# Mutating a minibinder along the strands of a DUF6941 family protein

Exposed β-strands pose a chemical problem in two parts: a binder must satisfy their backbone hydrogen bonds while accommodating closely spaced charged and nonpolar side chains. The target here was a DUF6941 family protein from Desulfotignum, possibly a single domain of it. All structures and binding effects below were inferred by computation, not observed in experiments.

Target sequence: MKIAKKIFTLVCDDIRLEIDGKISLMGIQDRDLVVDEIPYILPSLAIMISLEEMQTETSEINVIVKAPKVEAEQLKFVAPPDKAKDDNDAKLLVKLTPFRIKAEGEVKIQIKLPDAKKAITIHSFKIVQSDPLD

Starting binder, 79 residues: ESIYFESPEFGKVPDGDYSKNTTATKTVPDPDDPKKEIEVEIDVRVTVRKIPGEDILEVEFDYEDDDGKPTVHFALILN

A model of the two together, with the target as the first chain:
Amino acid sequence: MKIAKKIFTLVCDDIRLEIDGKISLMGIQDRDLVVDEIPYILPSLAIMISLEEMQTETSEINVIVKAPKVEAEQLKFVAPPDKAKDDNDAKLLVKLTPFRIKAEGEVKIQIKLPDAKKAITIHSFKIVQSDPLD
Amino acid sequence: ESIYFESPEFGKVPDGDYSKNTTATKTVPDPDDPKKEIEVEIDVRVTVRKIPGEDILEVEFDYEDDDGKPTVHFALILN
Repeated sequence: MKIAKKIFTLVCDDIRLEIDGKISLMGIQDRDLVVDEIPYILPSLAIMISLEEMQTETSEINVIVKAPKVEAEQLKFVAPPDKAKDDNDAKLLVKLTPFRIKAEGEVKIQIKLPDAKKAITIHSFKIVQSDPLD
Repeated sequence: ESIYFESPEFGKVPDGDYSKNTTATKTVPDPDDPKKEIEVEIDVRVTVRKIPGEDILEVEFDYEDDDGKPTVHFALILN
């Protein structure tokens, strides 16, 4: 079962909400995250999740971030009770400050609805340590 | 292991900014049976800003990780 008709996910270095309601995404990540040492601390890691035409009547969305050797982080969003619209679109933005890297491996971004038995992975990327210079 | 944070319900949040001390739920391995998990509560300071005239809720969670280091999570809900 799909959570939404379309799901779009971006990972970036930072997000900001502008005064006029626009969203700025800085440092969009389009490949593996490469670091030159582990452990490493990113000042921030930001995630934008756009859900088009949600296939559920629930107002609760649980966002889960799983990273290697780090506690999974779960954020429950509660949408406004009355959208008064035909569309069931949602946009969720999460910023982790800092994002701690303790091991190489896959980072998974998941969504779970209250009625679902399992979370669904909507995005993933790898953390890779570069070779040292020698 | 996982840490669960909840945003306030959008309709129950007053306009403007506020902060409060509350808790989040963390699951950790049961010390008596490492194959099981138990829930514990951790202290969290939640800062909420509801932007007037927009369907936007800004939520910030401030807590300490297992090493005692400050950590901040930030979430936005947009309609």

In the starting model, binder strand 1 paired with target A72–K76, and strand 5 with target K91–T97. Each round was built on, and compared with, the best design so far. Target residues are labelled as such, and all others belong to the binder.

## Round 1: T71→K/A75→V

In strand 5, T71 hydrogen-bonded to target R100, and A75 rested against target F77. The predicted effect of T71→K/A75→V on binding was strongly favorable, and both mutations were kept. K71, H73 and V75 now formed backbone bonds with target T97, K95 and L93, moving the pairing by one residue. Valine favors strands and also packed against target L93, which may have helped, although its contribution was not isolated.

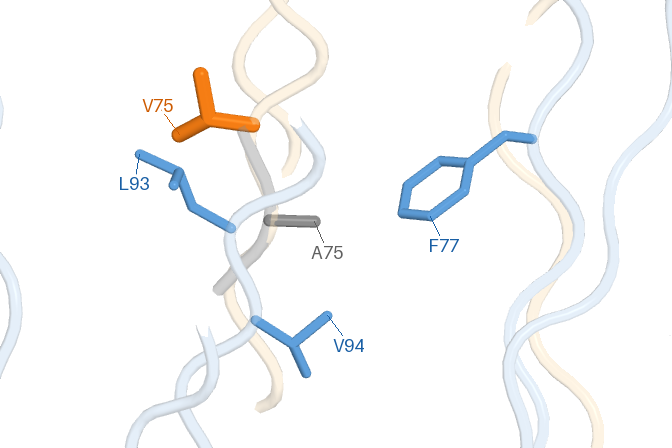
A75→V beside target F77, L93 and V94, with the old side chain gray, the new one orange and target residues blue. Each close-up shows one of several predicted models, with close polar atoms joined by dashes; the text counts only contacts that most of the models share.

## Round 2: K26→R/E54→L

K26, in strand 2, formed a salt bridge with target E71, while loop residue E54 had no stable contact. K26→R/E54→L improved predicted affinity and was carried forward. The binder repositioned, with R26 retaining the bridge and L54 only grazing target D20 and G21. Arginine's broad charged group may suit the glutamate, as might the loss of an acid near target D20.

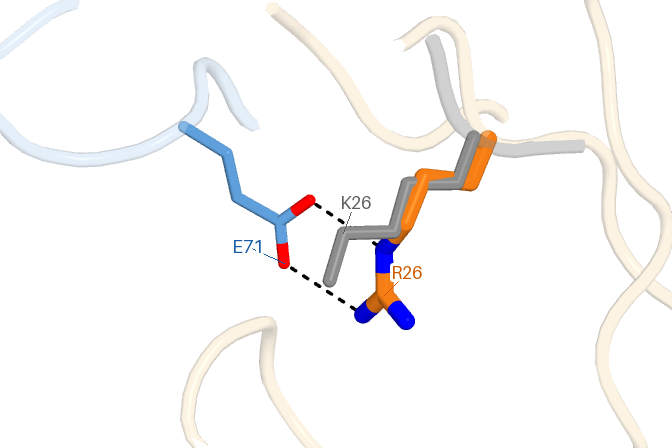
K26→R beside target E71.

## Round 3: D66→Y/L76→F

Loop residue D66 lay against the like-charged target E71. In strand 5, L76 packed against target L17 and L93 and paired with the latter's backbone. Here D66→Y/L76→F lowered predicted binding and was discarded. Y66 made only marginal contacts, and F76 faced target F77, V78, A79 and L92. The ring may have fitted poorly into the leucine's site.

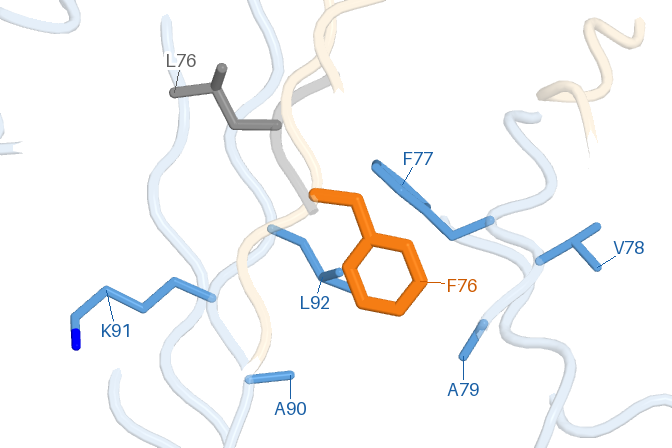
L76→F near target F77, A79 and L92, with the old binder superimposed on the new pose.

## Round 4: D67→E/H73→N

Loop residue D67 formed a salt bridge with target K102. H73, in strand 5, hydrogen-bonded to target E73 and contacted target V94 and L96. Introducing D67→E/H73→N reduced computed affinity, so neither was kept. Both polar interactions survived, but N73 no longer reached target V94, suggesting that the small amide covered this nonpolar surface less well.

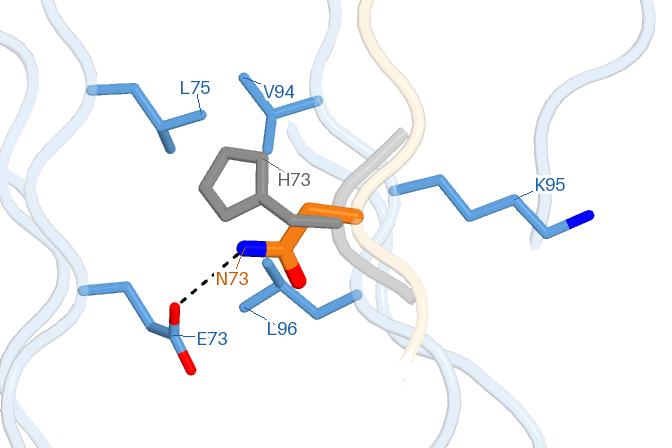
H73→N near target E73, V94 and L96.

## Round 5: I3→K/F74→L

I3, in strand 1, lay against target E71 and E73, while F74, in strand 5, contacted target I15 and K95. The predicted effect of I3→K/F74→L was neutral, and the pair was not adopted. In a shifted pose, K3 kept its backbone pairing and bridged to target E71, while L74 moved to target L75, F77 and V94. The acidic neighbors plausibly made lysine tolerable.

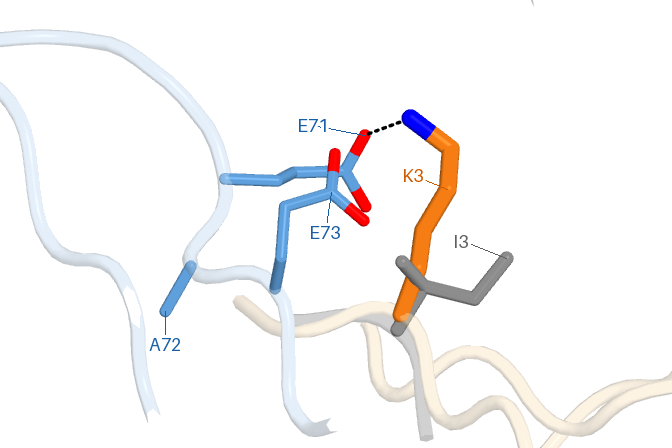
I3→K beside target E71, A72 and E73.

## Round 6: S2→N/I3→E

S2, in strand 1, touched target A72, and I3 formed backbone bonds with target A72 and Q74. S2→N/I3→E sharply weakened predicted affinity and was rejected. The binder shifted, N2 met target Q74, and E3 lost its backbone pairing. Repulsion from target E71 and E73 probably helped loosen this end of the strand.

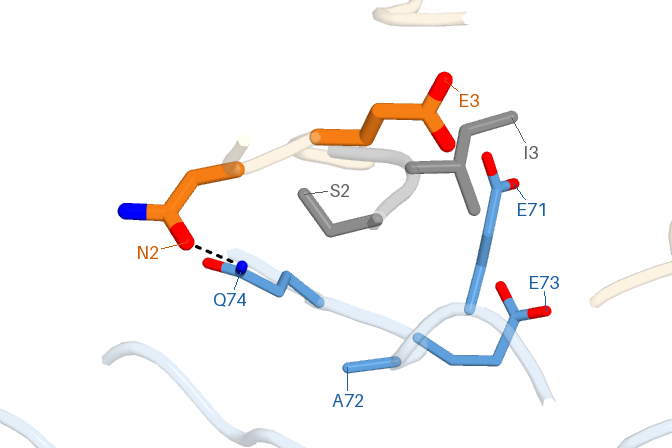
S2→N/I3→E alongside target E71–Q74.

## Round 7: E58→K/F61→L

In strand 4, E58 brushed target L17, and F61 contacted target L75. Here E58→K/F61→L greatly lowered modelled binding and was dropped. K58 packed against target L17, but L61 had no lasting contact. The smaller side chain may have left a nonpolar gap, although the contacts hardly explain so large a loss.

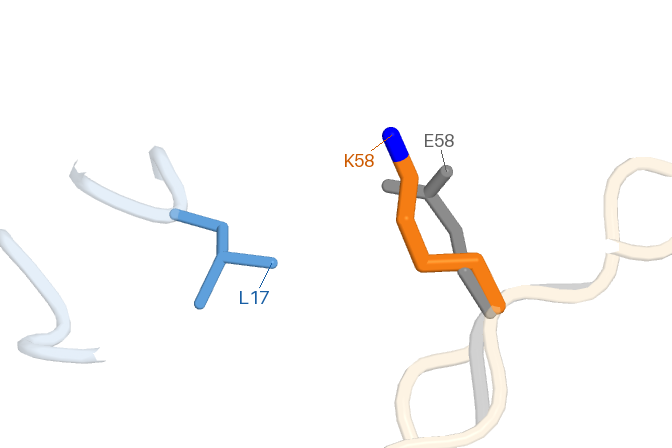
E58→K beside target L17.

## Round 8: R26→A/L76→K

R26 supplied a salt bridge to target E71, and L76 sat against target L17 and L93. Introducing R26→A/L76→K cut predicted affinity severely, and the pair was discarded. The variant could not be placed reliably, so its contacts were unknown. Removing a charge pair and putting lysine on a nonpolar patch could each have been costly.

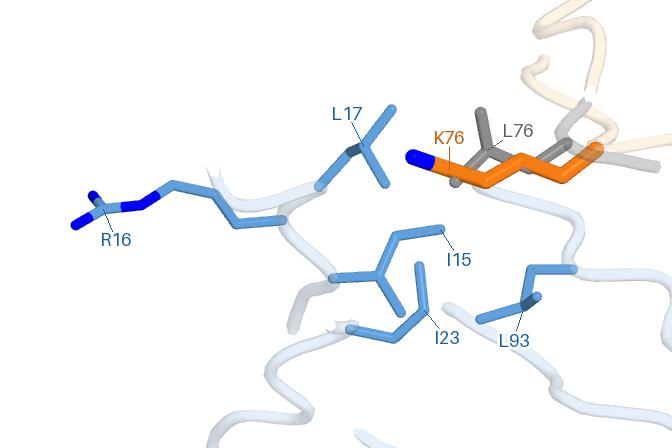
L76→K near target L17, I23 and L93, with the variant superimposed on the earlier design's pose.

## Round 9: S7→N/D66→R

Loop residue S7 paired with the backbone of target K76 and touched target F77, while D66 adjoined target E71. The computed effect of S7→N/D66→R was detrimental, and neither was retained. N7 added a hydrogen bond to the backbone of target K76, but R66 found no partner. D65 and D67 lost their bridges to target R100 and K102, suggesting a disturbed acidic loop.

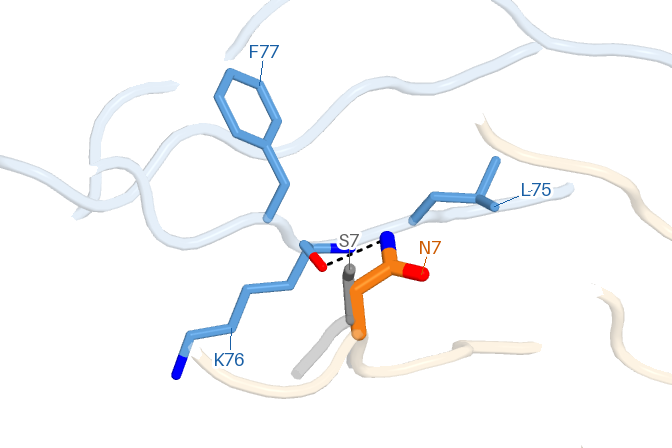
S7→N beside target L75, K76 and F77.

## Round 10: E9→Q/K69→W

Loop residues E9 and K69 lay against target V78 and R100, respectively. E9→Q/K69→W weakened predicted affinity and was set aside. Q9 kept its contact, but W69 made no consistent one, and the pose changed. D67 replaced D65 in bridging to target R100, so the bulky indole may have rearranged the loop.

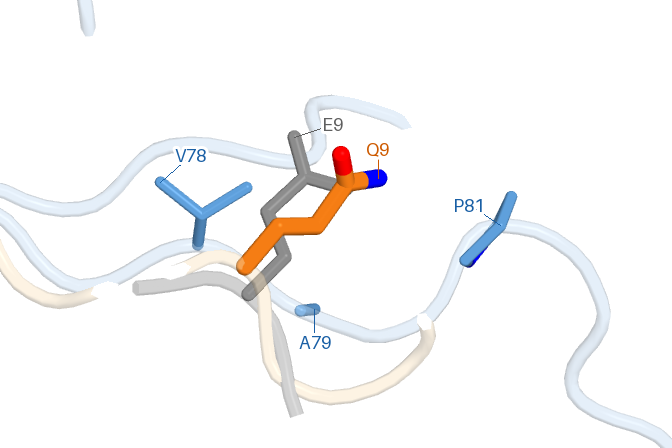
E9→Q near target V78, A79 and P81.

## Round 11: F10→N/L76→M

Loop residue F10 packed against target P80, and L76 against target L17 and L93. Here F10→N/L76→M lowered predicted binding substantially and was not kept. N10 scarcely reached target P80, while M76 lost its pairing with target L93 and met target F77 instead. Losing nonpolar packing at both sites was a plausible cause.

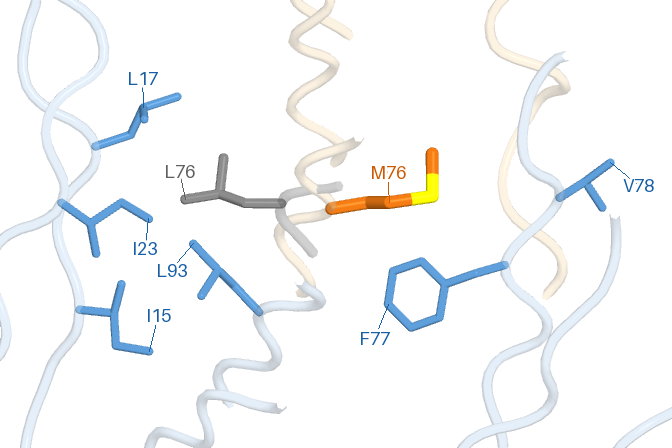
L76→M among target L17, I23, F77 and L93.

## Round 12: V72→T/L76→I

In strand 5, V72 and L76 paired with the backbones of target T97 and L93. Introducing V72→T/L76→I left predicted affinity about level, and the best design so far stood. Both pairings persisted, and I76 still packed against target L93, though not target L17. Threonine and isoleucine favor strands and resemble the residues they replaced in size, which probably explains the tolerance.

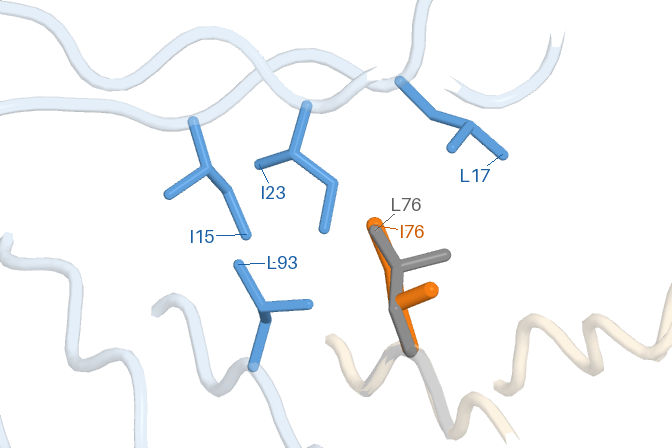
L76→I near target L17, I23 and L93.

## Round 13: R26→Y/N79→I

R26 bridged to target E71, and the terminal N79 touched target P80. The predicted effect of R26→Y/N79→I was strongly detrimental, and both were rejected. Y26 had no stable contact, and I79 only skimmed target K83 and D89. Together with round 8, this suggested a need for positive charge at position 26, though neither round tested it alone.

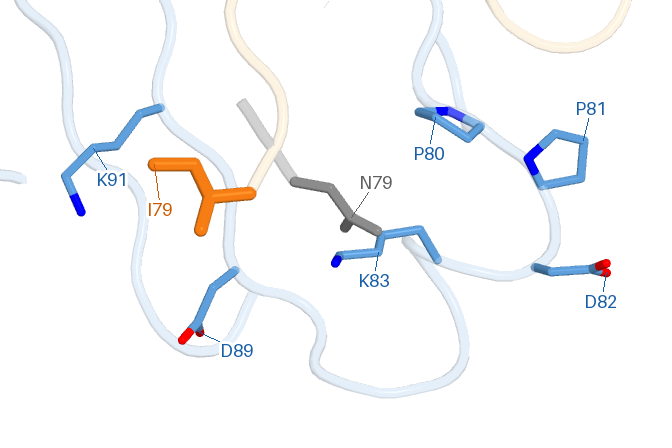
N79→I near target P80, K83 and D89.

## Round 14: S2→N/F5→E

S2 touched target A72, and F5, in strand 1, paired with the backbones of target Q74 and K76. S2→N/F5→E greatly weakened modelled affinity and was dropped. N2 made only glancing contacts. E5 kept the pairing but brought its charge close to target E73, so repulsion was a likely factor. S2→N, shared with round 6, may also have contributed.

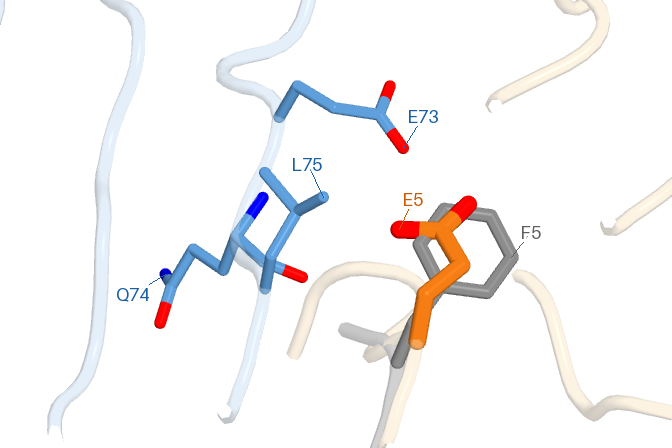
F5→E beside target E73, Q74 and L75.

## Round 15: I3→E/N79→G

I3 lay against target E71 and E73, and N79 against target P80. Here I3→E/N79→G lowered predicted binding sharply and was discarded. G79 gained a backbone bond to target D89, but E3 sat near target E71 and lost its pairing with target Q74. A second large loss with this glutamate strengthened the case for charge repulsion.

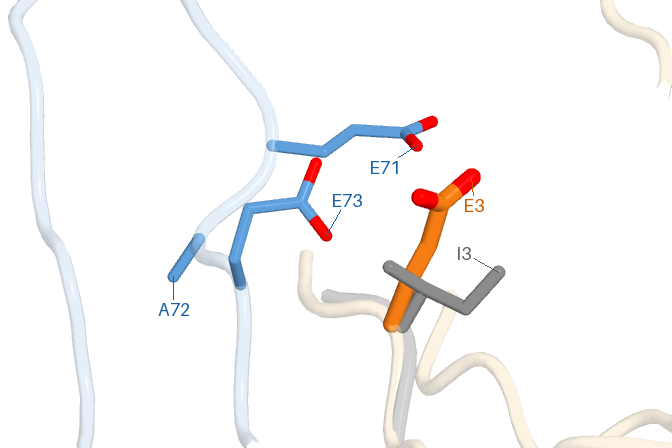
I3→E beside target E71, A72 and E73.

## Round 16: E9→S/I77→W

E9 contacted target V78, and I77, in strand 5, contacted target F77. Introducing E9→S/I77→W lowered computed affinity, so neither was adopted. S9 barely reached target V78, while W77 spread across target I61, F77, A79, A90 and L92. The broader contact may have come with crowding, or failed to offset the loss of E9.

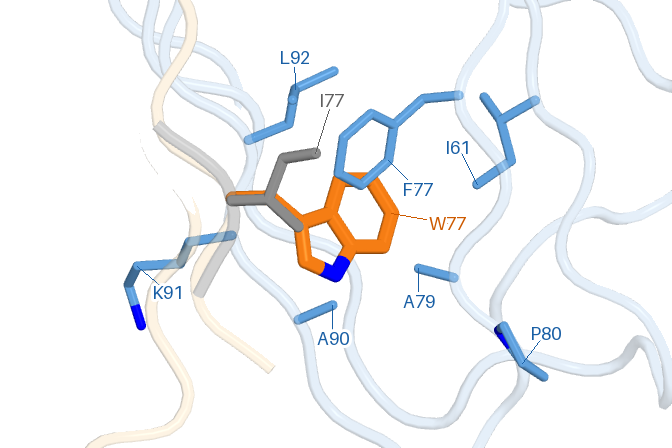
I77→W among target I61, F77, A79, A90 and L92.

## Round 17: E1→G/F74→M

The N-terminal E1 lay against the like-charged target E71, and F74 contacted target I15 and K95. The predicted effect of E1→G/F74→M was favorable, and both were carried forward. The pose shifted, G1 kept the backbone bond to target A72, and M74 settled against target L75, K76 and F77. Leucine had moved similarly in round 5 without a net gain, so relief of repulsion at position 1 may have mattered, as may methionine's flexibility.

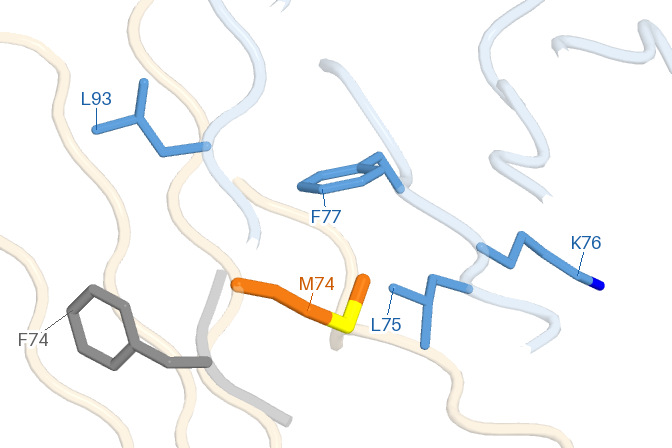
F74→M near target L75, K76 and F77, with the old binder superimposed on the new pose.

## Round 18: F5→M/I51→L

F5 paired with target Q74 and K76 and packed against target L75, while I51, in strand 3, grazed target L17. F5→M/I51→L left predicted affinity essentially unchanged and was not retained. Both replacements reproduced these contacts, suggesting that position 5 needed nonpolar bulk more than an aromatic ring.

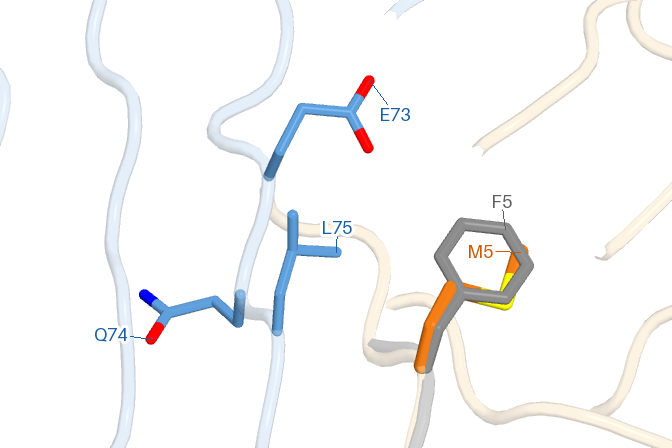
F5→M beside target E73, Q74 and L75.

## The resulting design

The best design overall came from round 17 and carried E1→G/K26→R/E54→L/T71→K/F74→M/A75→V. Its interface was modelled with confidence, and its predicted binding was far better than that of the starting binder.

Final sequence: GSIYFESPEFGKVPDGDYSKNTTATRTVPDPDDPKKEIEVEIDVRVTVRKIPGLDILEVEFDYEDDDGKPKVHMVLILN

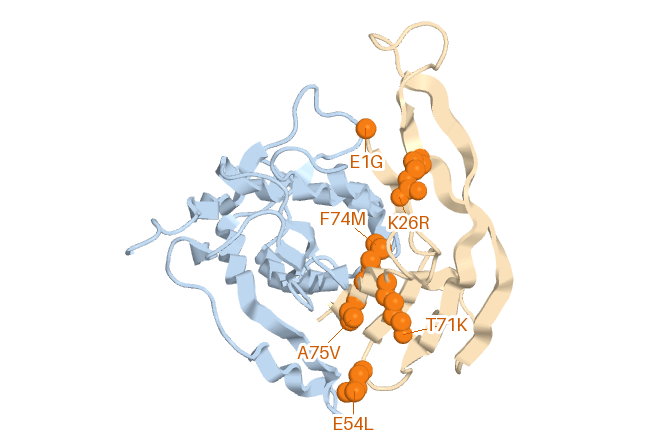
The final complex, with the target pale blue, the binder pale orange and the side chains that differ from the start as orange spheres.

## What the predictions favored

The predictions favored backbone pairing along both target segments. Binder positions 1, 3, 5, 7 and 10 ran along target A72–V78, while positions 71, 73, 75, 77 and 79 paired from target T97 to D89. Nonpolar side chains accompanied this pairing: F5 and M74 against target L75, V75 and I77 against target L93, and F10 against target P80. Before round 17, position 76 tolerated leucine or isoleucine, whereas variants with phenylalanine, methionine or lysine there fared worse.

The preferred charges complemented the target, with R26 facing target E71, E6 facing target K76 and D65 facing target R100. Because mutations always came in pairs, individual preferences remained inferences. The predictions argued most clearly against acids at positions 3 and 5, near target E71 and E73, and against losing the positive charge at position 26. They also disfavored variants with smaller side chains at positions 10, 61 and 73, or with new bulky residues at positions 66, 69 and 77.